User: The target is a MerR family transcriptional regulator from Polaribacter.

Target sequence: MEYNIIASPLANSTYLQNIDYLEMHWSEKEVINFITKVSDIIIILKLSPETFKKWEKDKTIHKVEVLKQITLYYQIATKDVELLLFFNNLQDPNKLNEFLQ

Starting nanobody binder, numbered sequentially: QVQLVESGGGLVQAGGSLRLSCAASGNILLAKSMGWYRQTPGSQRELVATINRLPGSNAGNTNYVDSVKGRFTISGDNAKNTVYLQMSSLKPEDTAVYYCNLELLPLRRSDEYGYWGQGTQVTVSS

Expert: All structures and binding effects here are computed estimates, untested by experiment.

User: The first candidate swaps the binder's Leu54 to Met and Gly56 to Asp, in CDR2. Leu54 packs against target Tyr15, and Gly56's backbone hydrogen-bonds to target Lys46. How does it fare?

Expert: About equally in the predictions, so the starting design stays the baseline. Met54 adds target Ala11, Asn12 and Phe86. Asp56 keeps the Lys46 bond, hydrogen-bonds to Ser39 and touches Ile43. The extra contacts bring no evident benefit.

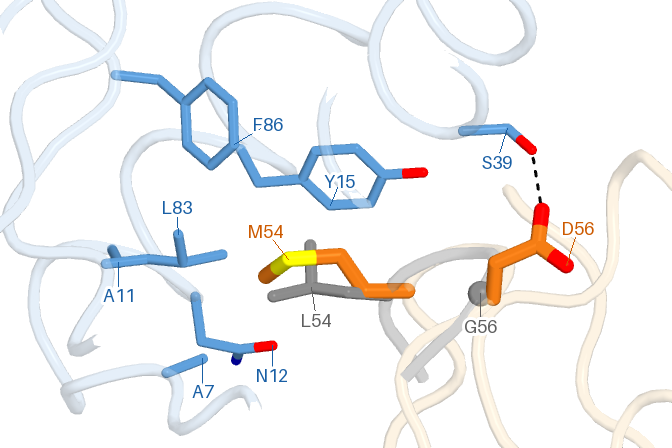
Leu54 to Met and Gly56 to Asp near Tyr15 and Ser39, with old side chains gray, new ones orange and target residues blue. Each close-up shows one of several predicted models, with close polar atoms joined by dashes; a bond that most other predictions lack is treated as absent in the text.

User: Take Leu29 to Val, Leu54 to Ile, Pro55 to Val and Leu107 to Ile. Leu29 (CDR1) touches target Ile35; Leu54, Tyr15; Pro55, Tyr15, Ile35, Val38 and Ser39; Leu107 (CDR3), Glu23 and Glu28. Gain, loss or wash?

Expert: A predicted loss. The binder docks differently: Val29 meets target Tyr15, Leu83 and Phe86, Ile54 meets Ile35, Ile107 meets Ile42 and Ile43, and Val55 only grazes Glu28. Together, these beta-branched replacements may fit the original site poorly.

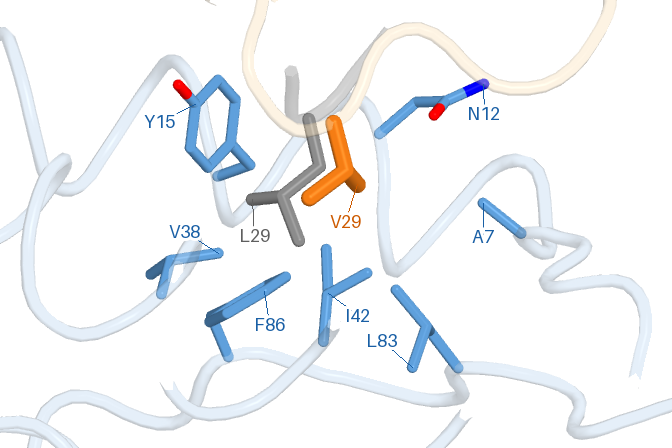
Leu29 to Val near target Tyr15, Leu83 and Phe86, with the old binder overlaid on the new pose.

User: With Leu29 to Asn, Lys32 to Leu, Pro55 to Ser and Ala59 to Leu, is less affinity retained? Leu29 and Pro55 share target Ile35, Lys32 touches Leu16, and Ala59 touches Ile6.

Expert: Yes, far less is predicted, and no reliable complex emerges. Two polar replacements beside Ile35 may weaken hydrophobic packing.

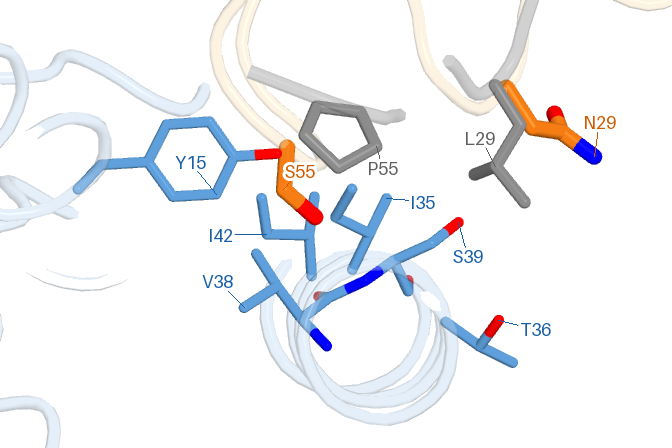
Pro55 to Ser and Leu29 to Asn, overlaid on the baseline pose near target Tyr15 and Ile35.

User: How do Pro55 to Leu, Gly56 to Asp, Leu105 to Met and Leu107 to Ala change affinity? The originals contact target Val38 and its neighbors, Lys46, Ile19, and Glu23 and Glu28, respectively.

Expert: They probably lower it sharply, leaving the placement uncertain. Asp56 was tolerated earlier, so suspicion falls on the others, perhaps crowding by Leu55.

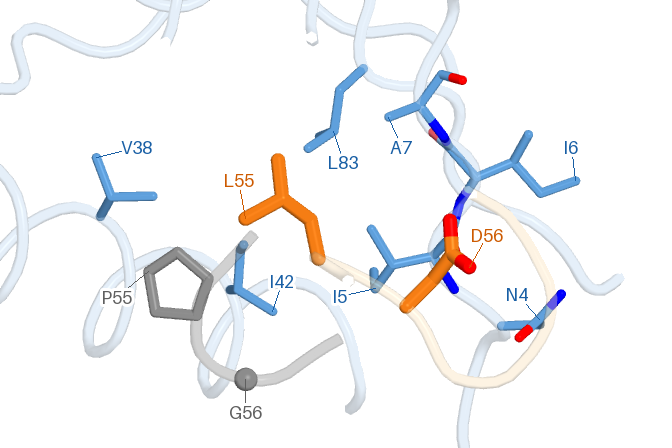
Pro55 to Leu and Gly56 to Asp, overlaid on the baseline pose near target Val38 and Ile42.

User: Are Leu29 to Tyr and Ser57 to Ala likely to make it stickier? Leu29 rests on target Ile35, and Ser57 on Ile5 and Ile42.

Expert: No, likely less sticky. Tyr29 adds target Ile32, but Ala57 only brushes its partners, and binder Pro55 loses Val38. Looser CDR2 packing may outweigh the ring's added contact.

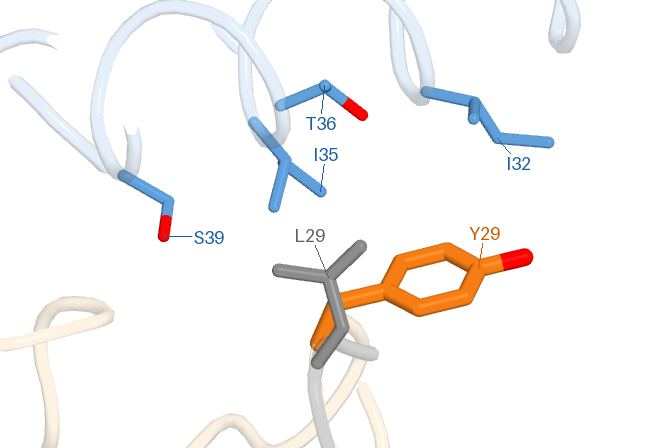
Leu29 to Tyr near target Ile32 and Ile35.

User: Does affinity rise or fall with Asn58 to Tyr and Leu105 to Ile? Asn58 has no steady partner, and Leu105 touches target Ile19.

Expert: It rises in the predictions, making this the baseline. Ile105 covers target Leu16 and Ile19, while Tyr58 grazes Ile5. Binder Leu54 gains Ile42 and Arg108 forms a salt bridge with Asp20, though Asn61 stops packing on Asn12. Isoleucine may fit that hydrophobic helix face better, but neither swap is isolated.

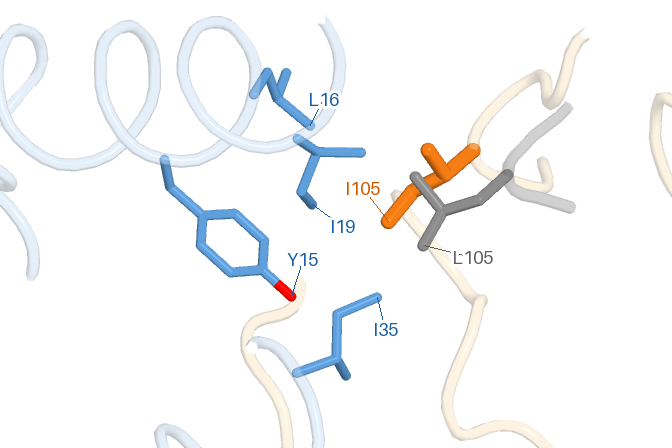
Leu105 to Ile near target Leu16 and Ile19.

User: Consider Leu54 to Asp, Ala59 to Trp, Ile105 to Met and Arg108 to His. Leu54 touches target Tyr15 and Ile42; Ala59, Ile5 and Ile6; Ile105, Leu16 and Ile19. Arg108 forms salt bridges with Asp20 and Glu23. How does this fare?

Expert: Far worse in the predictions, without a dependable pose. Burying aspartate among hydrophobic residues and giving up arginine's charge are both plausible costs.

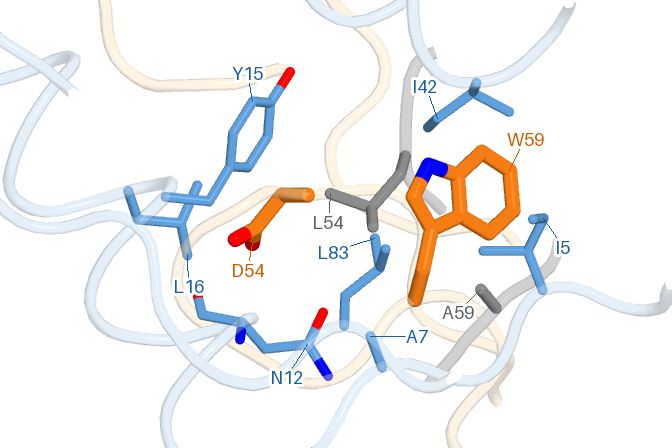
Ala59 to Trp and Leu54 to Asp, overlaid on the baseline pose near target Ile5 and Tyr15.

User: Gain, loss or wash for Leu29 to Ile, Asn52 to Asp, Leu54 to Val and Arg108 to Pro? The leucines touch target Ile35, Tyr15 and Ile42, Asn52 grazes Asn12, and Arg108 pairs with Asp20 and Glu23.

Expert: A large predicted loss, with no convincing complex. Proline lacks both the charge and a backbone NH, which may matter because Arg108's backbone also hydrogen-bonds to target Glu23.

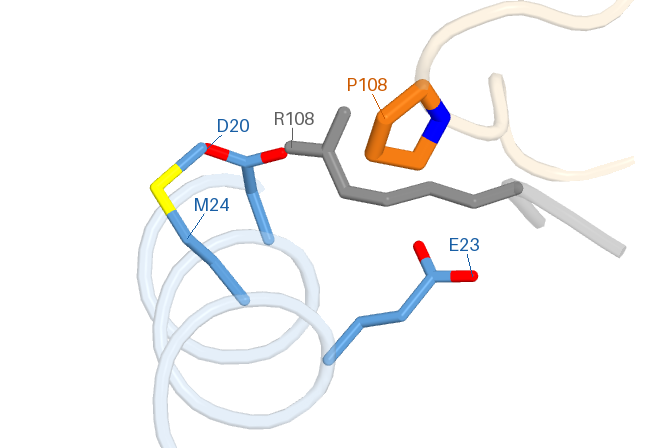
Arg108 to Pro, overlaid on the baseline pose near target Asp20 and Glu23.

User: Do Asn52 to Gly, Gly56 to Phe, Ser57 to Thr and Leu107 to Gly leave less affinity? Asn52 grazes target Asn12, Gly56 bonds to Lys46, Ser57 touches Ile5, and Leu107 touches Glu23 and Glu28.

Expert: Yes, less is predicted. Gly52 still grazes target Asn12, Phe56 meets Ser39, Ile42 and Ile43, and Thr57 hydrogen-bonds to Ile5's backbone. But Gly107 loses steady contact and the pose shifts, parting binder Leu54 from Ile42 and Pro55 from Ile35. The new contacts apparently cannot compensate.

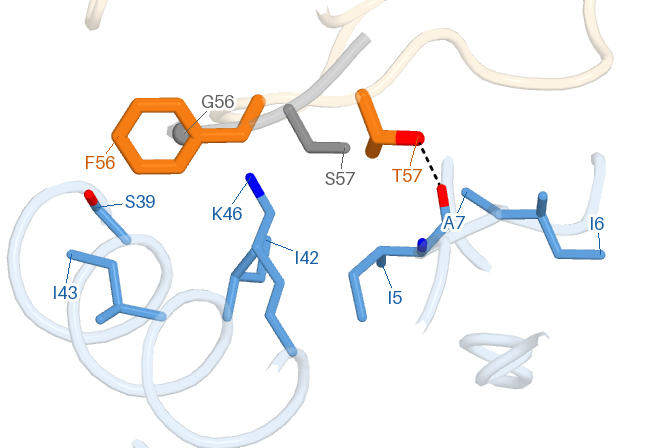
Gly56 to Phe and Ser57 to Thr near target Ile5, Ile42 and Ile43.

User: What do Leu30 to Asn and Ser57 to Lys do to affinity? Leu30 lightly touches target Ile32 and Ile35, and Ser57 touches Ile5.

Expert: They probably lower it greatly, and the docking becomes unreliable. A polar amide and a long charged chain may suit these isoleucines poorly.

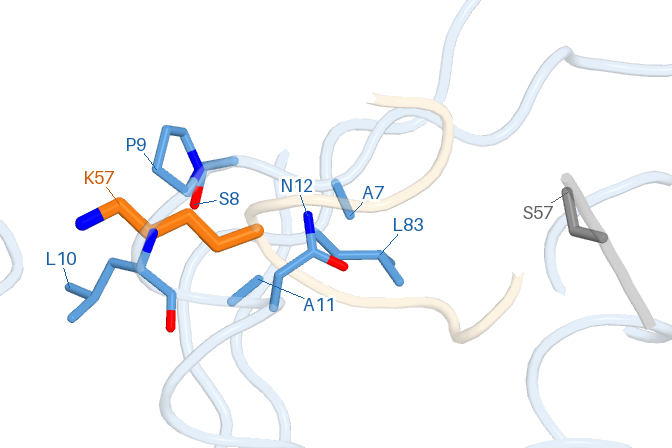
Ser57 to Lys, overlaid on the baseline pose near target Ala7 and Pro9.

User: Would Lys32 to Pro and Gly56 to Thr make it stickier? Lys32 grazes target Leu16, and Gly56's backbone bonds to Lys46.

Expert: No, likely far less sticky, with no trustworthy pose. Both replacements restrict the backbone and might distort the loops.

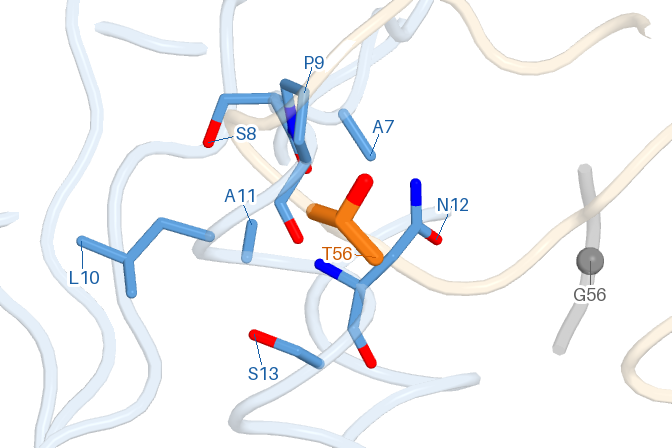
Gly56 to Thr, overlaid on the baseline pose near target Pro9 and Asn12.

User: Is affinity gained or lost with Ala59 to Phe and Arg108 to Tyr? Ala59 sits against target Ile5 and Ile6, and Arg108 pairs with Asp20 and Glu23.

Expert: Much is lost in the predictions, and no clear complex forms. Tyrosine cannot make those salt bridges, and phenylalanine may crowd the target's strand.

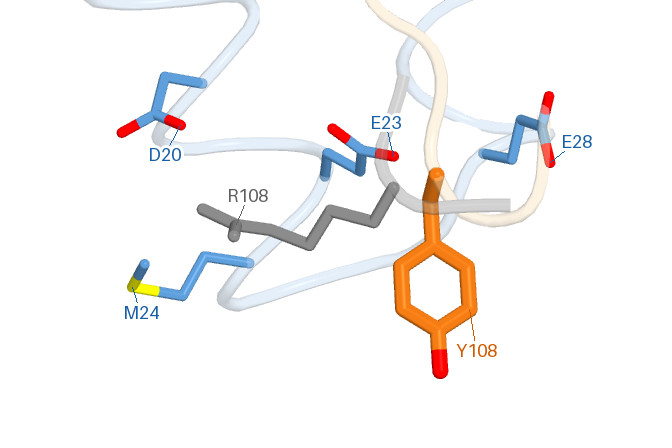
Arg108 to Tyr, overlaid on the baseline pose near target Asp20 and Glu23.

User: How does a candidate with Leu29 to Phe, Ser57 to Gly, Tyr58 to Phe and Ile105 to Tyr fare? Leu29 touches target Ile35, Ser57 and more lightly Tyr58 touch Ile5, and Ile105 touches Leu16 and Ile19.

Expert: Far worse in the predictions, with its position unresolved. Tyr105 may be too bulky against the helix, though any of the swaps could contribute.

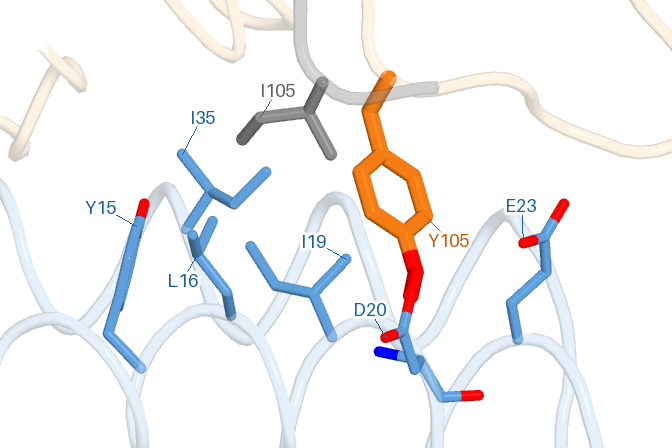
Ile105 to Tyr near target Leu16 and Ile19.

User: Pro55 to Ala and Ala59 to Thr: gain, loss or wash? Pro55 touches target Tyr15, Ile35, Val38 and Ser39, and Ala59 touches Ile5 and Ile6.

Expert: A large predicted gain, and the new baseline. Ala55's backbone hydrogen-bonds to target Tyr15 and Ser39 while it still packs against Val38 and Ser39. Thr59 keeps Ile5. Binder Leu54 trades Ile42 for Leu83 and Phe86, Arg108 gains Met24, and Gly56 loses its Lys46 bond. Removing proline's ring frees a backbone NH and may let the loop seat better.

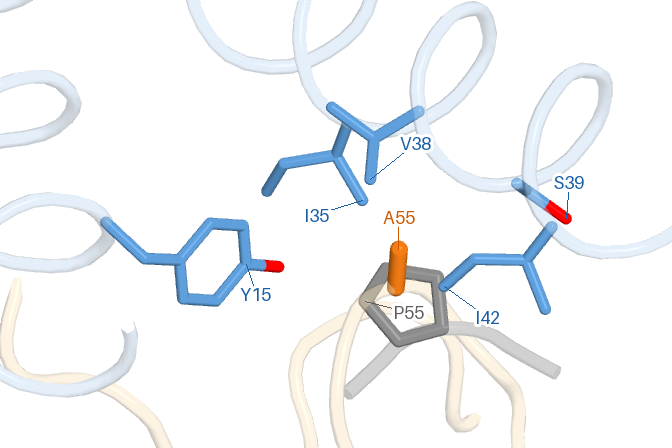
Pro55 to Ala near target Tyr15, Val38 and Ser39.

User: Is less affinity retained after Leu30 to Val and Arg108 to Val? Leu30 touches target Ile32, while Arg108 pairs with Asp20 and touches Glu23 and Met24.

Expert: Yes, far less is predicted, with no credible pose. Valine shortens both side chains and removes the charge at 108, plausibly weakening both contacts.

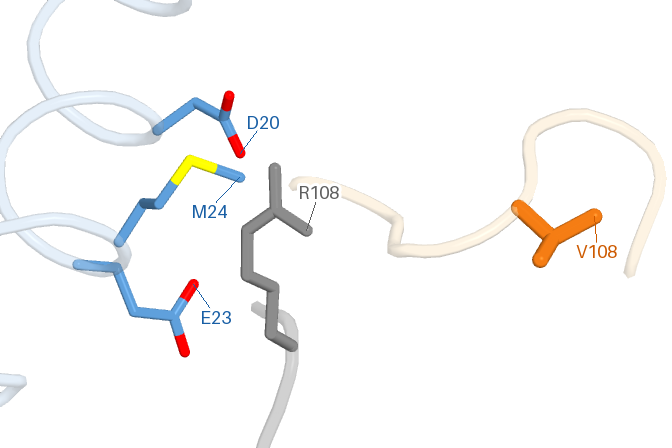
Arg108 to Val, overlaid on the baseline pose near target Asp20, Glu23 and Met24.

User: How do Ala55 to Pro and Ile105 to Leu change affinity? Ala55 bonds to target Tyr15 and Ser39, and Ile105 covers Leu16 and Ile19.

Expert: They probably lower it sharply. Pro55 resumes its old packing without those hydrogen bonds, Leu105 keeps only target Ile19, and binder Leu54 loses Leu83 and Phe86. Since Thr59 remains, this suggests that Ala55, Ile105 or both matter greatly.

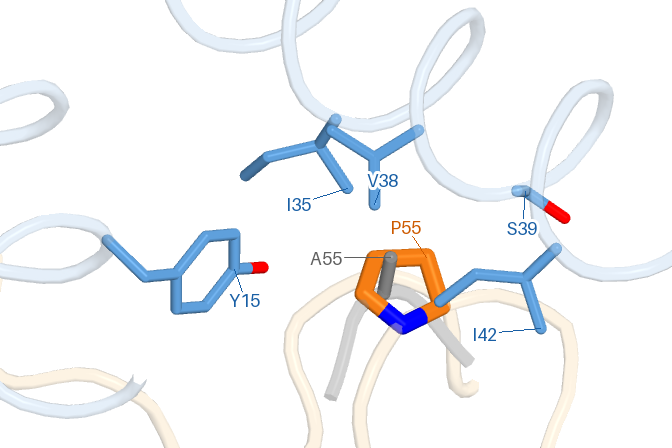
Ala55 to Pro near target Tyr15 and Ser39.

User: Are Leu29 to Met, Arg53 to Leu, Thr59 to Ile and Asp111 to Ser likely to make it stickier? Leu29 touches target Ile35 and Thr59 touches Ile5; the others lack steady partners.

Expert: Yes, likely stickier, so it becomes the baseline. Met29 adds target Ser39. Ile59 packs against Ile5 and Ala7 and makes a backbone-to-backbone hydrogen bond with Ala7. Leu53 grazes Tyr15, and Ser111 has no steady contact. Binder Lys32, Asn52 and Leu54 gain packing, although Leu54 loses Leu83, Ala55 its Ser39 bond, and Ile105 Leu16. Isoleucine's preference for extended backbones may help it pair with the target's strand, but the credit cannot be separated.

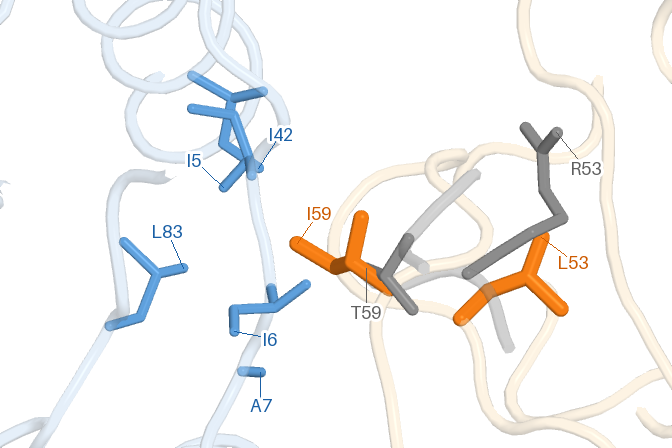
Thr59 to Ile and Arg53 to Leu near target Ile5 and Ala7.

User: Which design is best overall?

Expert: That last candidate, predicted to bind far better than the starting design: QVQLVESGGGLVQAGGSLRLSCAASGNIMLAKSMGWYRQTPGSQRELVATINLLAGSYIGNTNYVDSVKGRFTISGDNAKNTVYLQMSSLKPEDTAVYYCNLELIPLRRSSEYGYWGQGTQVTVSS

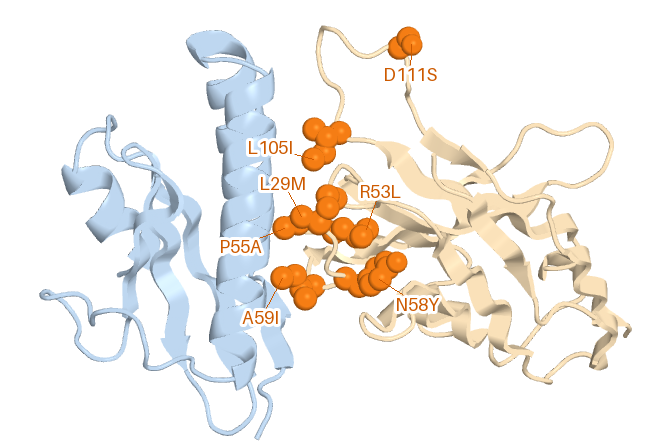
The final complex, target pale blue and binder pale orange, with side chains changed from the start as orange spheres.

User: What does this target want from a binder?

Expert: The predictions favor close hydrophobic packing around CDR2. Binder Leu54 fits against target Ala7, Asn12, Tyr15 and Phe86. Small Ala55 nestles by Ile35, Val38 and Ser39, its backbone bonded to Tyr15. Beta-branched Ile59 lies along Ile5 and Ala7, while the polar Asn52 and framework Asn61 hydrogen-bond to Asn12.

On the flanks, they favor nonaromatic hydrophobic residues: binder Met29 on target Ile35, Leu30 on Ile32 and Ile105 on Ile19. Leu107 and Arg108 meet the acidic patch around Glu23, and every candidate replacing either is predicted to bind worse, although the final model shows no steady Arg108 salt bridge.

The predictions discourage proline at binder positions 32, 55 and 108, aromatic rings at 29, 59 and 105, and polar replacements at 29, 30 and 54. Every candidate combines swaps, so these preferences remain inferences.